Editing a minibinder against a Streptomyces cysteine dioxygenase

The target is a cysteine dioxygenase from Streptomyces: MNSDSDLQIAGDILEVPHLLQPPREHPATVAEFVGLARSIAADRSQWEHLVQYDATSRWYHRLRTGPGYEVWLLSWVPGQGSGLHDHGRSSGVLTVLEGALTERTERGTRALGAGAQRVFAPGYVHEVVNDALEPAVSLHVYYPGLTEMPMLPRSEPSSAGETPIAHCASVPTTA

The starting design is a minibinder of 69 residues: MSEESKVIDEDGNKYILRYLDDKILLLDENGNLAPIDGVIYPDIFTLYPKERKVEIDSKSGKTFKFTIQ

Modelled complex:
């Protein structure tokens, strides 16, 4: 039986909105985003059947959009790479689902096998490439999401980029 | 994943890592901040679940390597 809308005193729960923190209905912490990625990775039925490989460019698929985050699925035939980039204001969790990827940064290189996860802060600059002999698949969580990022300051309008451009705005090339 | 990991560094010292939004706390076994590097601000960190390892590259340029218990 619900309490009265305004209040219930004397032995019932009093709801005081400014003092209550509602439970979160979605992932919001770095540990929760890592766990989300592991959960998806562990349940191959959520992604394996979607995977395609494209010899001319990296294949990508936005698997999920949630409050304050996006999840992308990418494949990498041998030799494919992202080029050097960052993710703007987004943090991210990169998880290798199959195969292996190499990350290159100013600090050096790092090999990532299946199951490995890279958790990066906003503005982190890297390049990801498939240097191996087999195709790779990776899952990328971005928070905030790359396609729903906050509006940039006017002095950096990305004025060329408010419309889909030659590199396709829906492609997570900054991934 | 858990908000905390019990870890051992390369020298065998035991710590607890607590993962926060913009930092990782390095706690001793009693839950107190380590006197040196008790607060780590990562650029990036790497989780190797199969090998049970965490590697943290801090904004200060320092690298921390741990094995998860």
């Amino acid at each position: 039986m619900n309490s009265d809308s305004d209040l219930q005193i004397a032995g019932d729960i009093l709801e005081v909105p400014h003092l209550l923190q509602p439970p979160r209905e979605h992932p919001a912490t770095v540990a929760e985003f890592v766990g989300l990625a592991r959960s998806i990775a562990a349940d191959r039925s959520q992604w394996e059947h979607l995977v395609q490989y494209d010899a001319t460019s990296r294949w990508y698929h936005r698997l999920r959009t949630g409050p304050g985050y996006e999840v992308w699925l990418l494949s990498w035939v041998p030799g494919q790479g992202s080029g050097l980039h960052d993710h703007g204001r987004s943090s991210g969790v990169l998880t290798v689902l199959e195969g292996a990827l190499t990350e290159r940064t100013e600090r050096g290189t790092r090999a990532l096998g299946a199951g490995a996860q890279r958790v990066f802060a906003p503005g982190y600059v890297h390049e990801v490439v498939n240097d191996a002999l087999e195709p790779a698949v990776s899952l990328h969580v971005y928070y905030p999401g790359l396609t729903e990022m906050p509006m940039l300051p006017r002095s950096e309008p990305s004025s060329a980029g408010e419309t889909p451009i030659a590199h396709c705005a829906s492609v997570p090339t900054t991934a | 994943m858990s908000e905390e990991s019990k870890v051992i560094d390369e020298d065998g010292n035991k710590y607890i890592l607590r993962y926060l939004d913009d930092k990782i706390l390095l706690l001793d076994e009693n839950g107190n901040l380590a006197p040196i590097d008790g607060v780590i601000y990562p650029d990036i960190f790497t989780l190797y679940p199969k090998e049970r390892k965490v590697e943290i590259d801090s904004k200060s340029g320092k690298t921390f390597k741990f094995t998860i218990q």

The site combines a target helix, carrying V30, A31 and V34, with a strand running through Q117 and V119. The binder's fourth strand lies alongside, with D43, F45 and L47 making backbone hydrogen bonds to the target's A121, V119 and Q117. Nearby, the target's R107, R110 and R118 meet acidic and polar binder side chains, while the binder's N-terminus rests against the helix.

All structures and binding outcomes here come from computer prediction, and none has been measured experimentally. Each mutant is made from, and compared with, the working design, meaning the best one so far.

What does F45Q do in the binder's fourth strand? Prediction: it is expected to reduce affinity greatly. The phenylalanine lies against the target's V30 and V119. Glutamine keeps the backbone hydrogen bond and contact with V119 but loses V30, and a polar amide is probably a poor partner for these valines. Elsewhere, the binder's L47 gains contact with V119, but M1 loosens from the target helix and D57 loses its salt bridge to the target's R110.

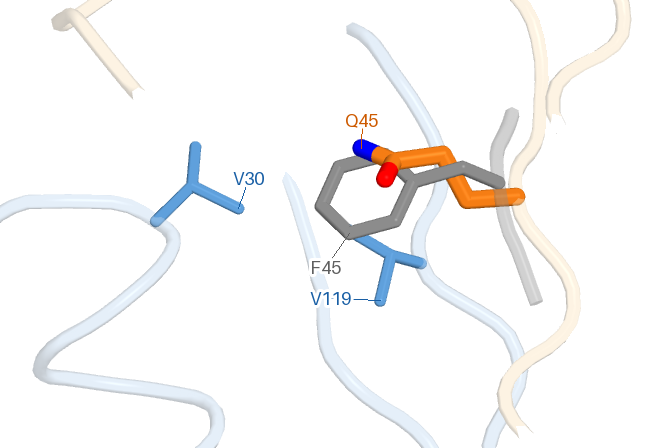
F45Q beside the target's V30 and V119, with the old binder laid onto the new pose; in close-ups the old side chain is gray, the new one orange and target residues blue. Throughout, dashed lines are the polar contacts of just the one model drawn; the text counts only contacts that most of the models share.

How about L47Q, two residues along the same strand? Prediction: the mutant ranks far lower. Leucine covers the target's V34 while its backbone pairs with Q117. With glutamine, the model cannot place the binder reliably, so there are no new contacts to read. A likely cost is the loss of nonpolar cover for V34.

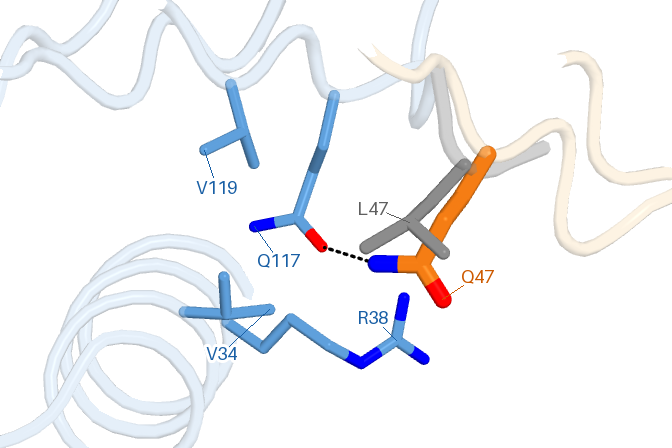
L47Q with the target's V34, R38, Q117 and V119.

What happens when E3K reverses a charge near the binder's N-terminus? Prediction: affinity decreases sharply. The glutamate hydrogen-bonds to the target's T29 but sits near E32, a like charge. Lysine might seem a natural partner for E32, yet the mutant has no dependable binding arrangement. The lost hydrogen bond may contribute, but the contacts do not settle the cause.

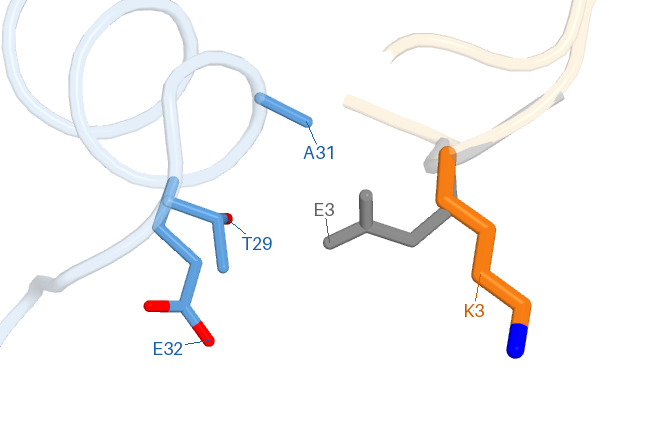
E3K laid onto the earlier design's pose, near the target's T29, A31 and E32.

What if the binder's position 47 takes a charge, with L47D? Prediction: this is expected to be a much weaker binder. The model again fails to settle on a complex. Aspartate branches much as leucine does, but putting a carboxylate against the target's V34 would mean stripping water from a charge, which probably costs too much.

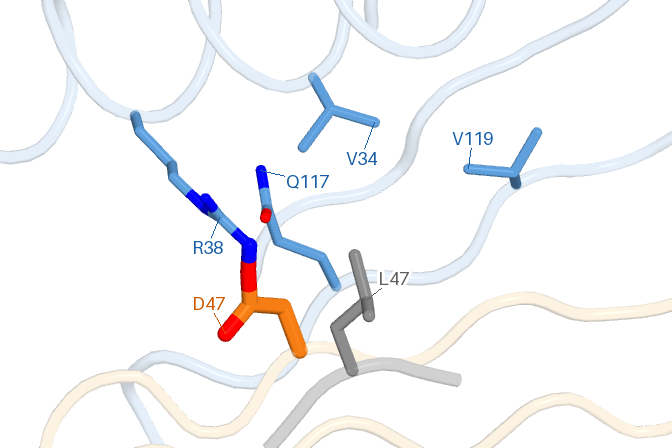
L47D with the target's V34, R38, Q117 and V119.

How do F45A, P49H and S58W fare together? Prediction: the modelled interface deteriorates badly, and the binder's placement becomes uncertain. Alanine removes the ring that meets the target's V30 and V119. Histidine replaces a loop proline touching the target's G115, and tryptophan adds bulk where serine makes a backbone hydrogen bond to R107. Any of the three could be responsible.

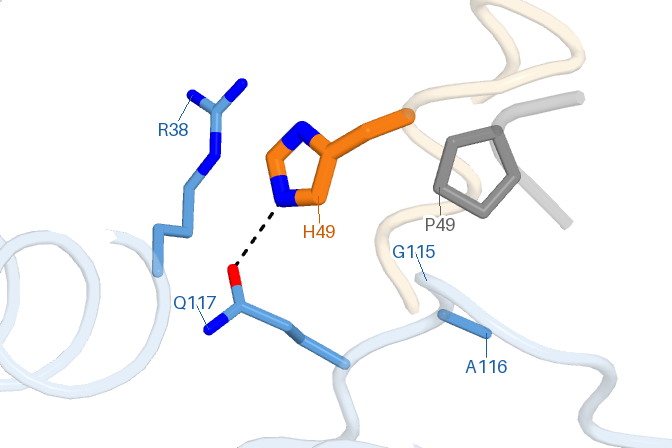
P49H with the target's R38, G115, A116 and Q117.

What about F45R on its own? Prediction: affinity decreases steeply. Arginine is long and has a flat end, but it brings a positive charge to the spot between the target's V30 and V119. No trustworthy complex emerges. Together with the glutamine result, this suggests that the position needs a nonpolar side chain.

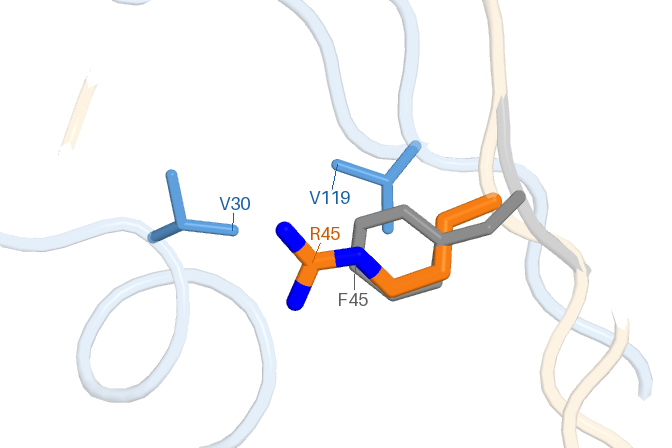
F45R beside the target's V30 and V119.

What does L20Y do in the binder's second strand? Prediction: affinity is essentially unchanged. Leucine only grazes the target's V30, and tyrosine does the same. This peripheral position seems to have room for a ring without gaining anything from it. The edit is not kept.

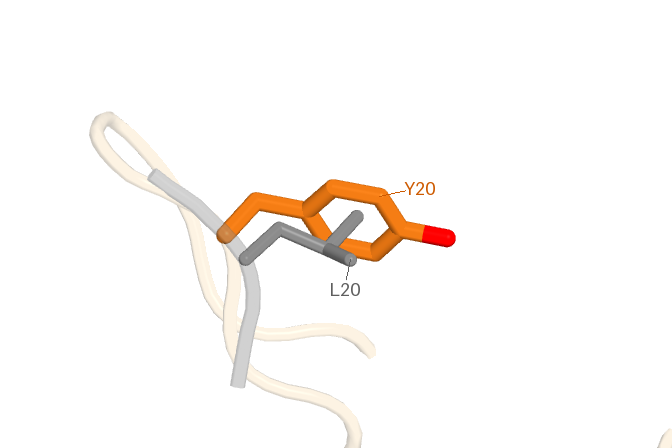
L20Y, with no target residue close enough to be drawn.

What comes of combining S2K, E3N and L20F? Prediction: the mutant ranks much lower. The binder's positions 2 and 20 remain marginal contacts, with the target's A31 and V30 respectively. Asparagine at 3 gives up the hydrogen bond to the target's T29, and the binder's M1 loses contact with R38. As with E3K, the N-terminus becomes more positive, which may matter, though the edits cannot be separated here.

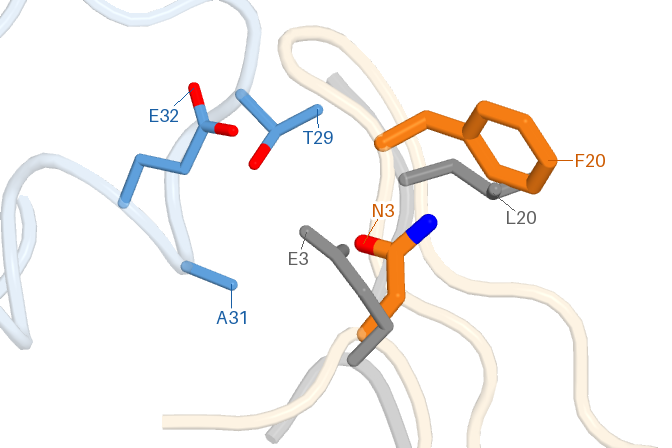
E3N and L20F, with the target's T29, A31 and E32.

How does the binder respond to F45W, Y48A and P49V? Prediction: the combination is expected to reduce affinity severely. Tryptophan puts a larger ring by the target's V30 and V119, alanine removes tyrosine's hydrogen bond to R110 and its contact with A116, and valine replaces the proline beside G115. The resulting placement is too uncertain to inspect, and tryptophan cannot be judged apart from its companions.

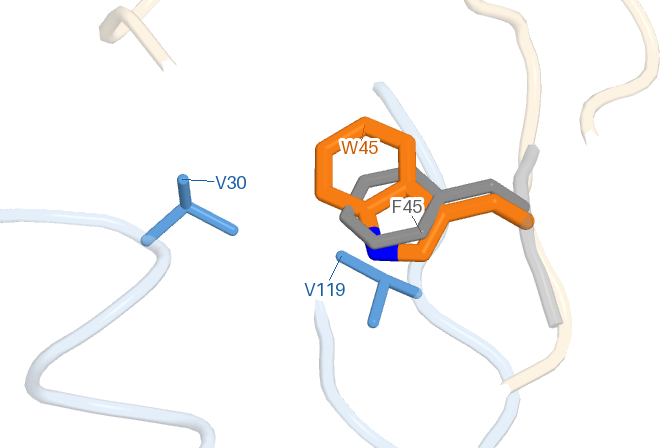
F45W laid onto the earlier design's pose, beside the target's V30 and V119.

What about L47V, Y48I and D57L, which all install branched nonpolar side chains? Prediction: the modelled interface deteriorates greatly, leaving no credible arrangement. Valine has less reach toward the target's V34 than leucine. The other two edits remove a hydrogen bond and a salt bridge to the target's R110. That arginine probably needs polar partners, though the shorter side chain at 47 could also contribute.

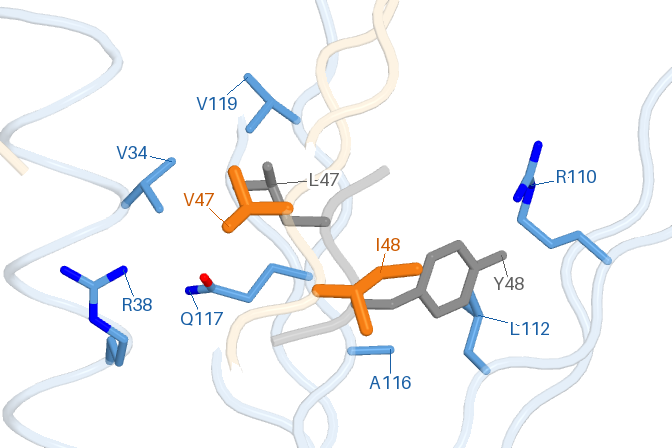
L47V and Y48I with the target's V34, R38, R110, L112, A116, Q117 and V119.

What is the effect of S2M, D57E and G61Q? Prediction: this is expected to be a weaker binder. The binder's D57 pairs only with the target's R110, whereas the longer glutamate reaches R107, R110 and R118. Positions 2 and 61 stay at the fringe. Meanwhile, the binder's S58 loses its backbone hydrogen bond to R107, and M1 loses both its bond to the target's A31 and its contact with R38. Extra salt bridges do not guarantee a better prediction.

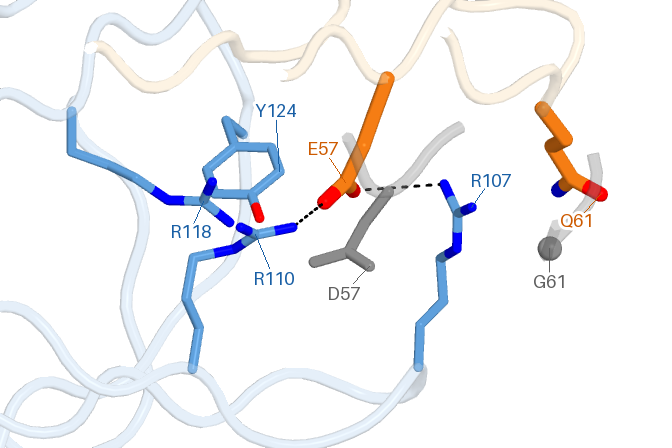
D57E and G61Q with the target's R107, R110, R118 and Y124.

Where do L47Y, P49K and K59R lead? Prediction: affinity decreases by a wide margin, and the model finds no convincing way to seat the binder. Tyrosine may crowd the space leucine occupies against the target's V34. Lysine replaces the proline by G115 and adds positive charge near the target's R38. The binder's K59 has only a glancing contact with A121, but none of these edits is isolated.

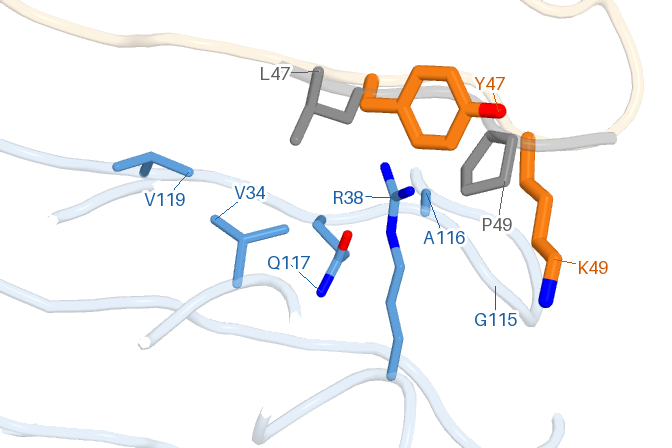
L47Y and P49K laid onto the earlier design's pose, with the target's V34, R38, G115, A116, Q117 and V119.

What happens with E3D, I44V and F64Y? Prediction: the combination is expected to enhance affinity greatly, and it becomes the working design. Aspartate at 3 keeps the negative charge and touches the target's A31, with neither the T29 hydrogen bond nor the close approach to E32. Valine at 44 retains isoleucine's contacts with the target's R118, F120 and Y124. Neither ring at 64 touches the target consistently.

Other contacts shift too. The binder's T46 gains a hydrogen bond to the target's R110 while fitting less closely against R118, and D57 adds a salt bridge to R118 and a backbone hydrogen bond to R107. The binder's M1 loses its A31 bond and R38 contact. Less repulsion from E32 and better engagement of the arginines may help, but no single edit can take the credit.

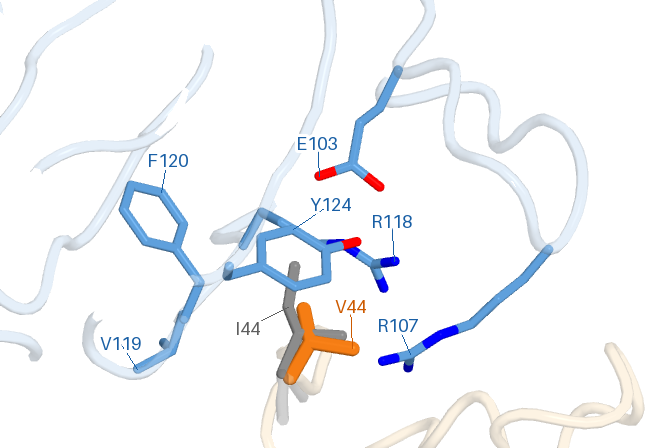
I44V with the target's E103, R107, R118, V119, F120 and Y124.

How does the new working design take F45M, P49K and E55R? Prediction: the mutant ranks far lower, with no well-defined complex. Methionine replaces the ring against the target's V119, and lysine replaces a proline that now leans on the target's R38. E55R turns a salt bridge with the target's R110 into a pairing of like charges. Repulsion is a plausible cause, although losing the ring may matter too.

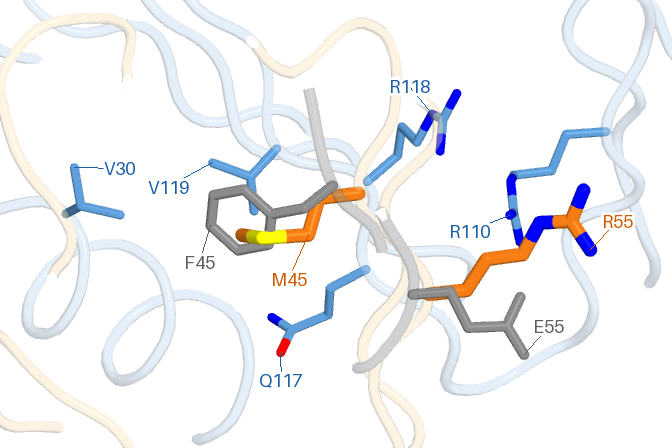
F45M and E55R laid onto the earlier design's pose, with the target's V30, R110, Q117, R118 and V119.

What do D22L, F45L and T46N change? Prediction: this is expected to be a far weaker binder. Leucine in the binder's loop at 22 picks up a contact with the target's Y143. Leucine at 45 keeps the backbone bond to V119 but no longer nestles against it, although the binder's L47 now does. Asparagine at 46 hydrogen-bonds to the target's R118 but loses threonine's bond to R110. Being nonpolar may not be enough at 45, though the other edits cloud that inference.

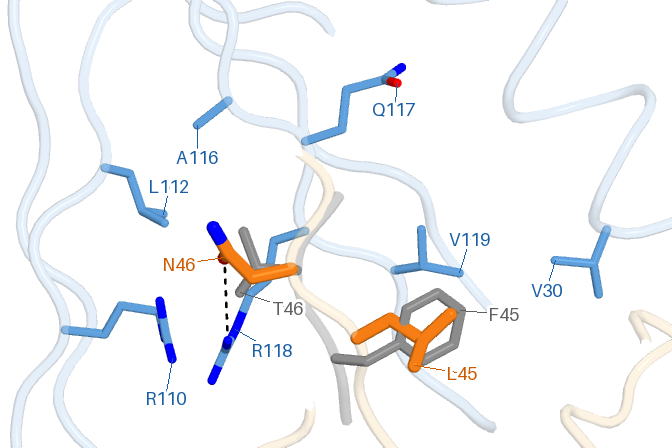
T46N and F45L with the target's V30, R110, L112, A116, Q117, R118 and V119.

What does D21N do in the loop after the binder's second strand? Prediction: affinity increases, and the edit joins the working design. Aspartate only brushes the target here. Asparagine hydrogen-bonds to the backbone of the target's A28 and V30 and rests against T29. Its amide can donate as well as accept hydrogen bonds, which probably suits this stretch of backbone better than a carboxylate does. The binder's M1 also regains its A31 bond and R38 contact, while T46 and D57 give up their recently gained hydrogen bonds to R110 and R107.

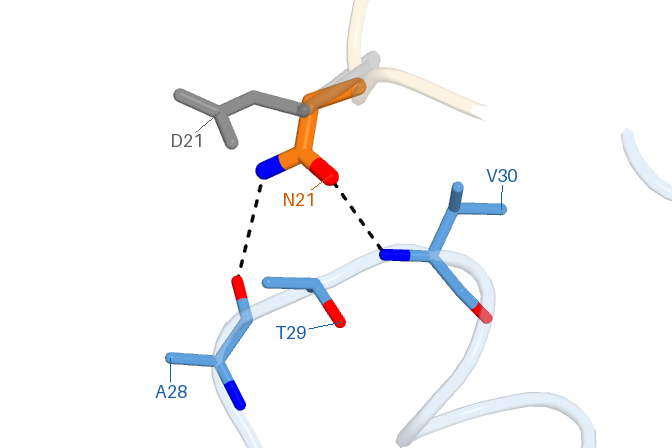
D21N with the target's A28, T29 and V30.

What happens when V44G removes a side chain from the fourth strand? Prediction: the mutant ranks about the same. Valine sits against the target's R118, F120 and Y124, whereas glycine makes only faint contacts. The binder's T46 gains a hydrogen bond to the target's R110 as Y48 and E55 lose their links to it. The side chain at 44 appears less important than its contacts suggest. Valine stays.

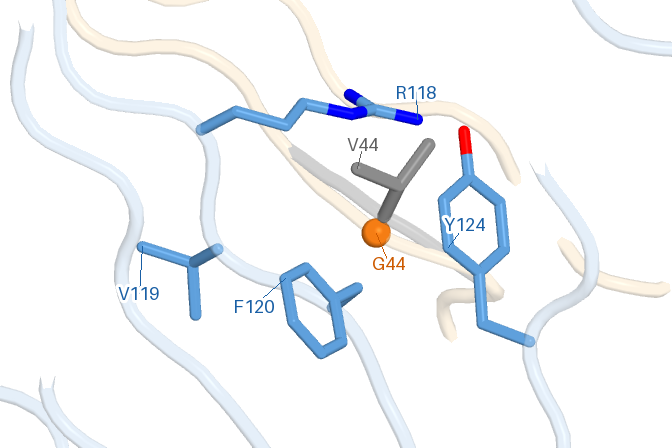
V44G with the target's R118, V119, F120 and Y124.

The best design carries E3D, D21N, I44V and F64Y. It ranks far higher than the start, and its interface is predicted with confidence: MSDESKVIDEDGNKYILRYLNDKILLLDENGNLAPIDGVIYPDVFTLYPKERKVEIDSKSGKTYKFTIQ

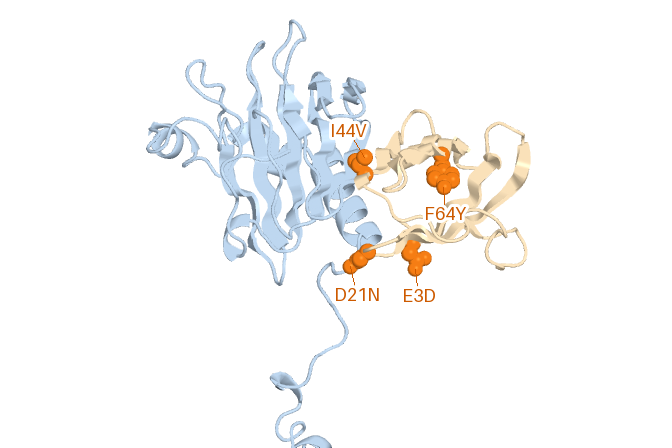
The final complex, with the target pale blue, the binder pale orange and the side chains that differ from the start as orange spheres.

The predictions favor a binder that pairs its strand with the target's Q117, V119 and A121 and covers V30, V34 and V119 with nonpolar side chains. Phenylalanine at binder position 45 and leucine at 47 are the best-supported choices. Polar or charged replacements at either rank far lower on their own, while nonpolar alternatives appear only in combinations, all unfavorable.

Around that core, the favored design offers acidic and hydroxyl groups to the target's arginines: binder D43 to R107, T46 to R118, Y48 and E55 to R110, and D57 to both R110 and R118. These are not tested singly, but mutants that strip R110 of partners by substitution or add positive charge nearby fare poorly. Every mutant replacing the binder's P49 also ranks far lower, always alongside other edits.

Near the target helix, the predictions favor asparagine at binder position 21 to bond with exposed backbone and, more tentatively, a short acidic residue at 3, where lysine is best avoided. Binder positions 20 and 44 appear more forgiving, accepting tyrosine and glycine respectively with little predicted change.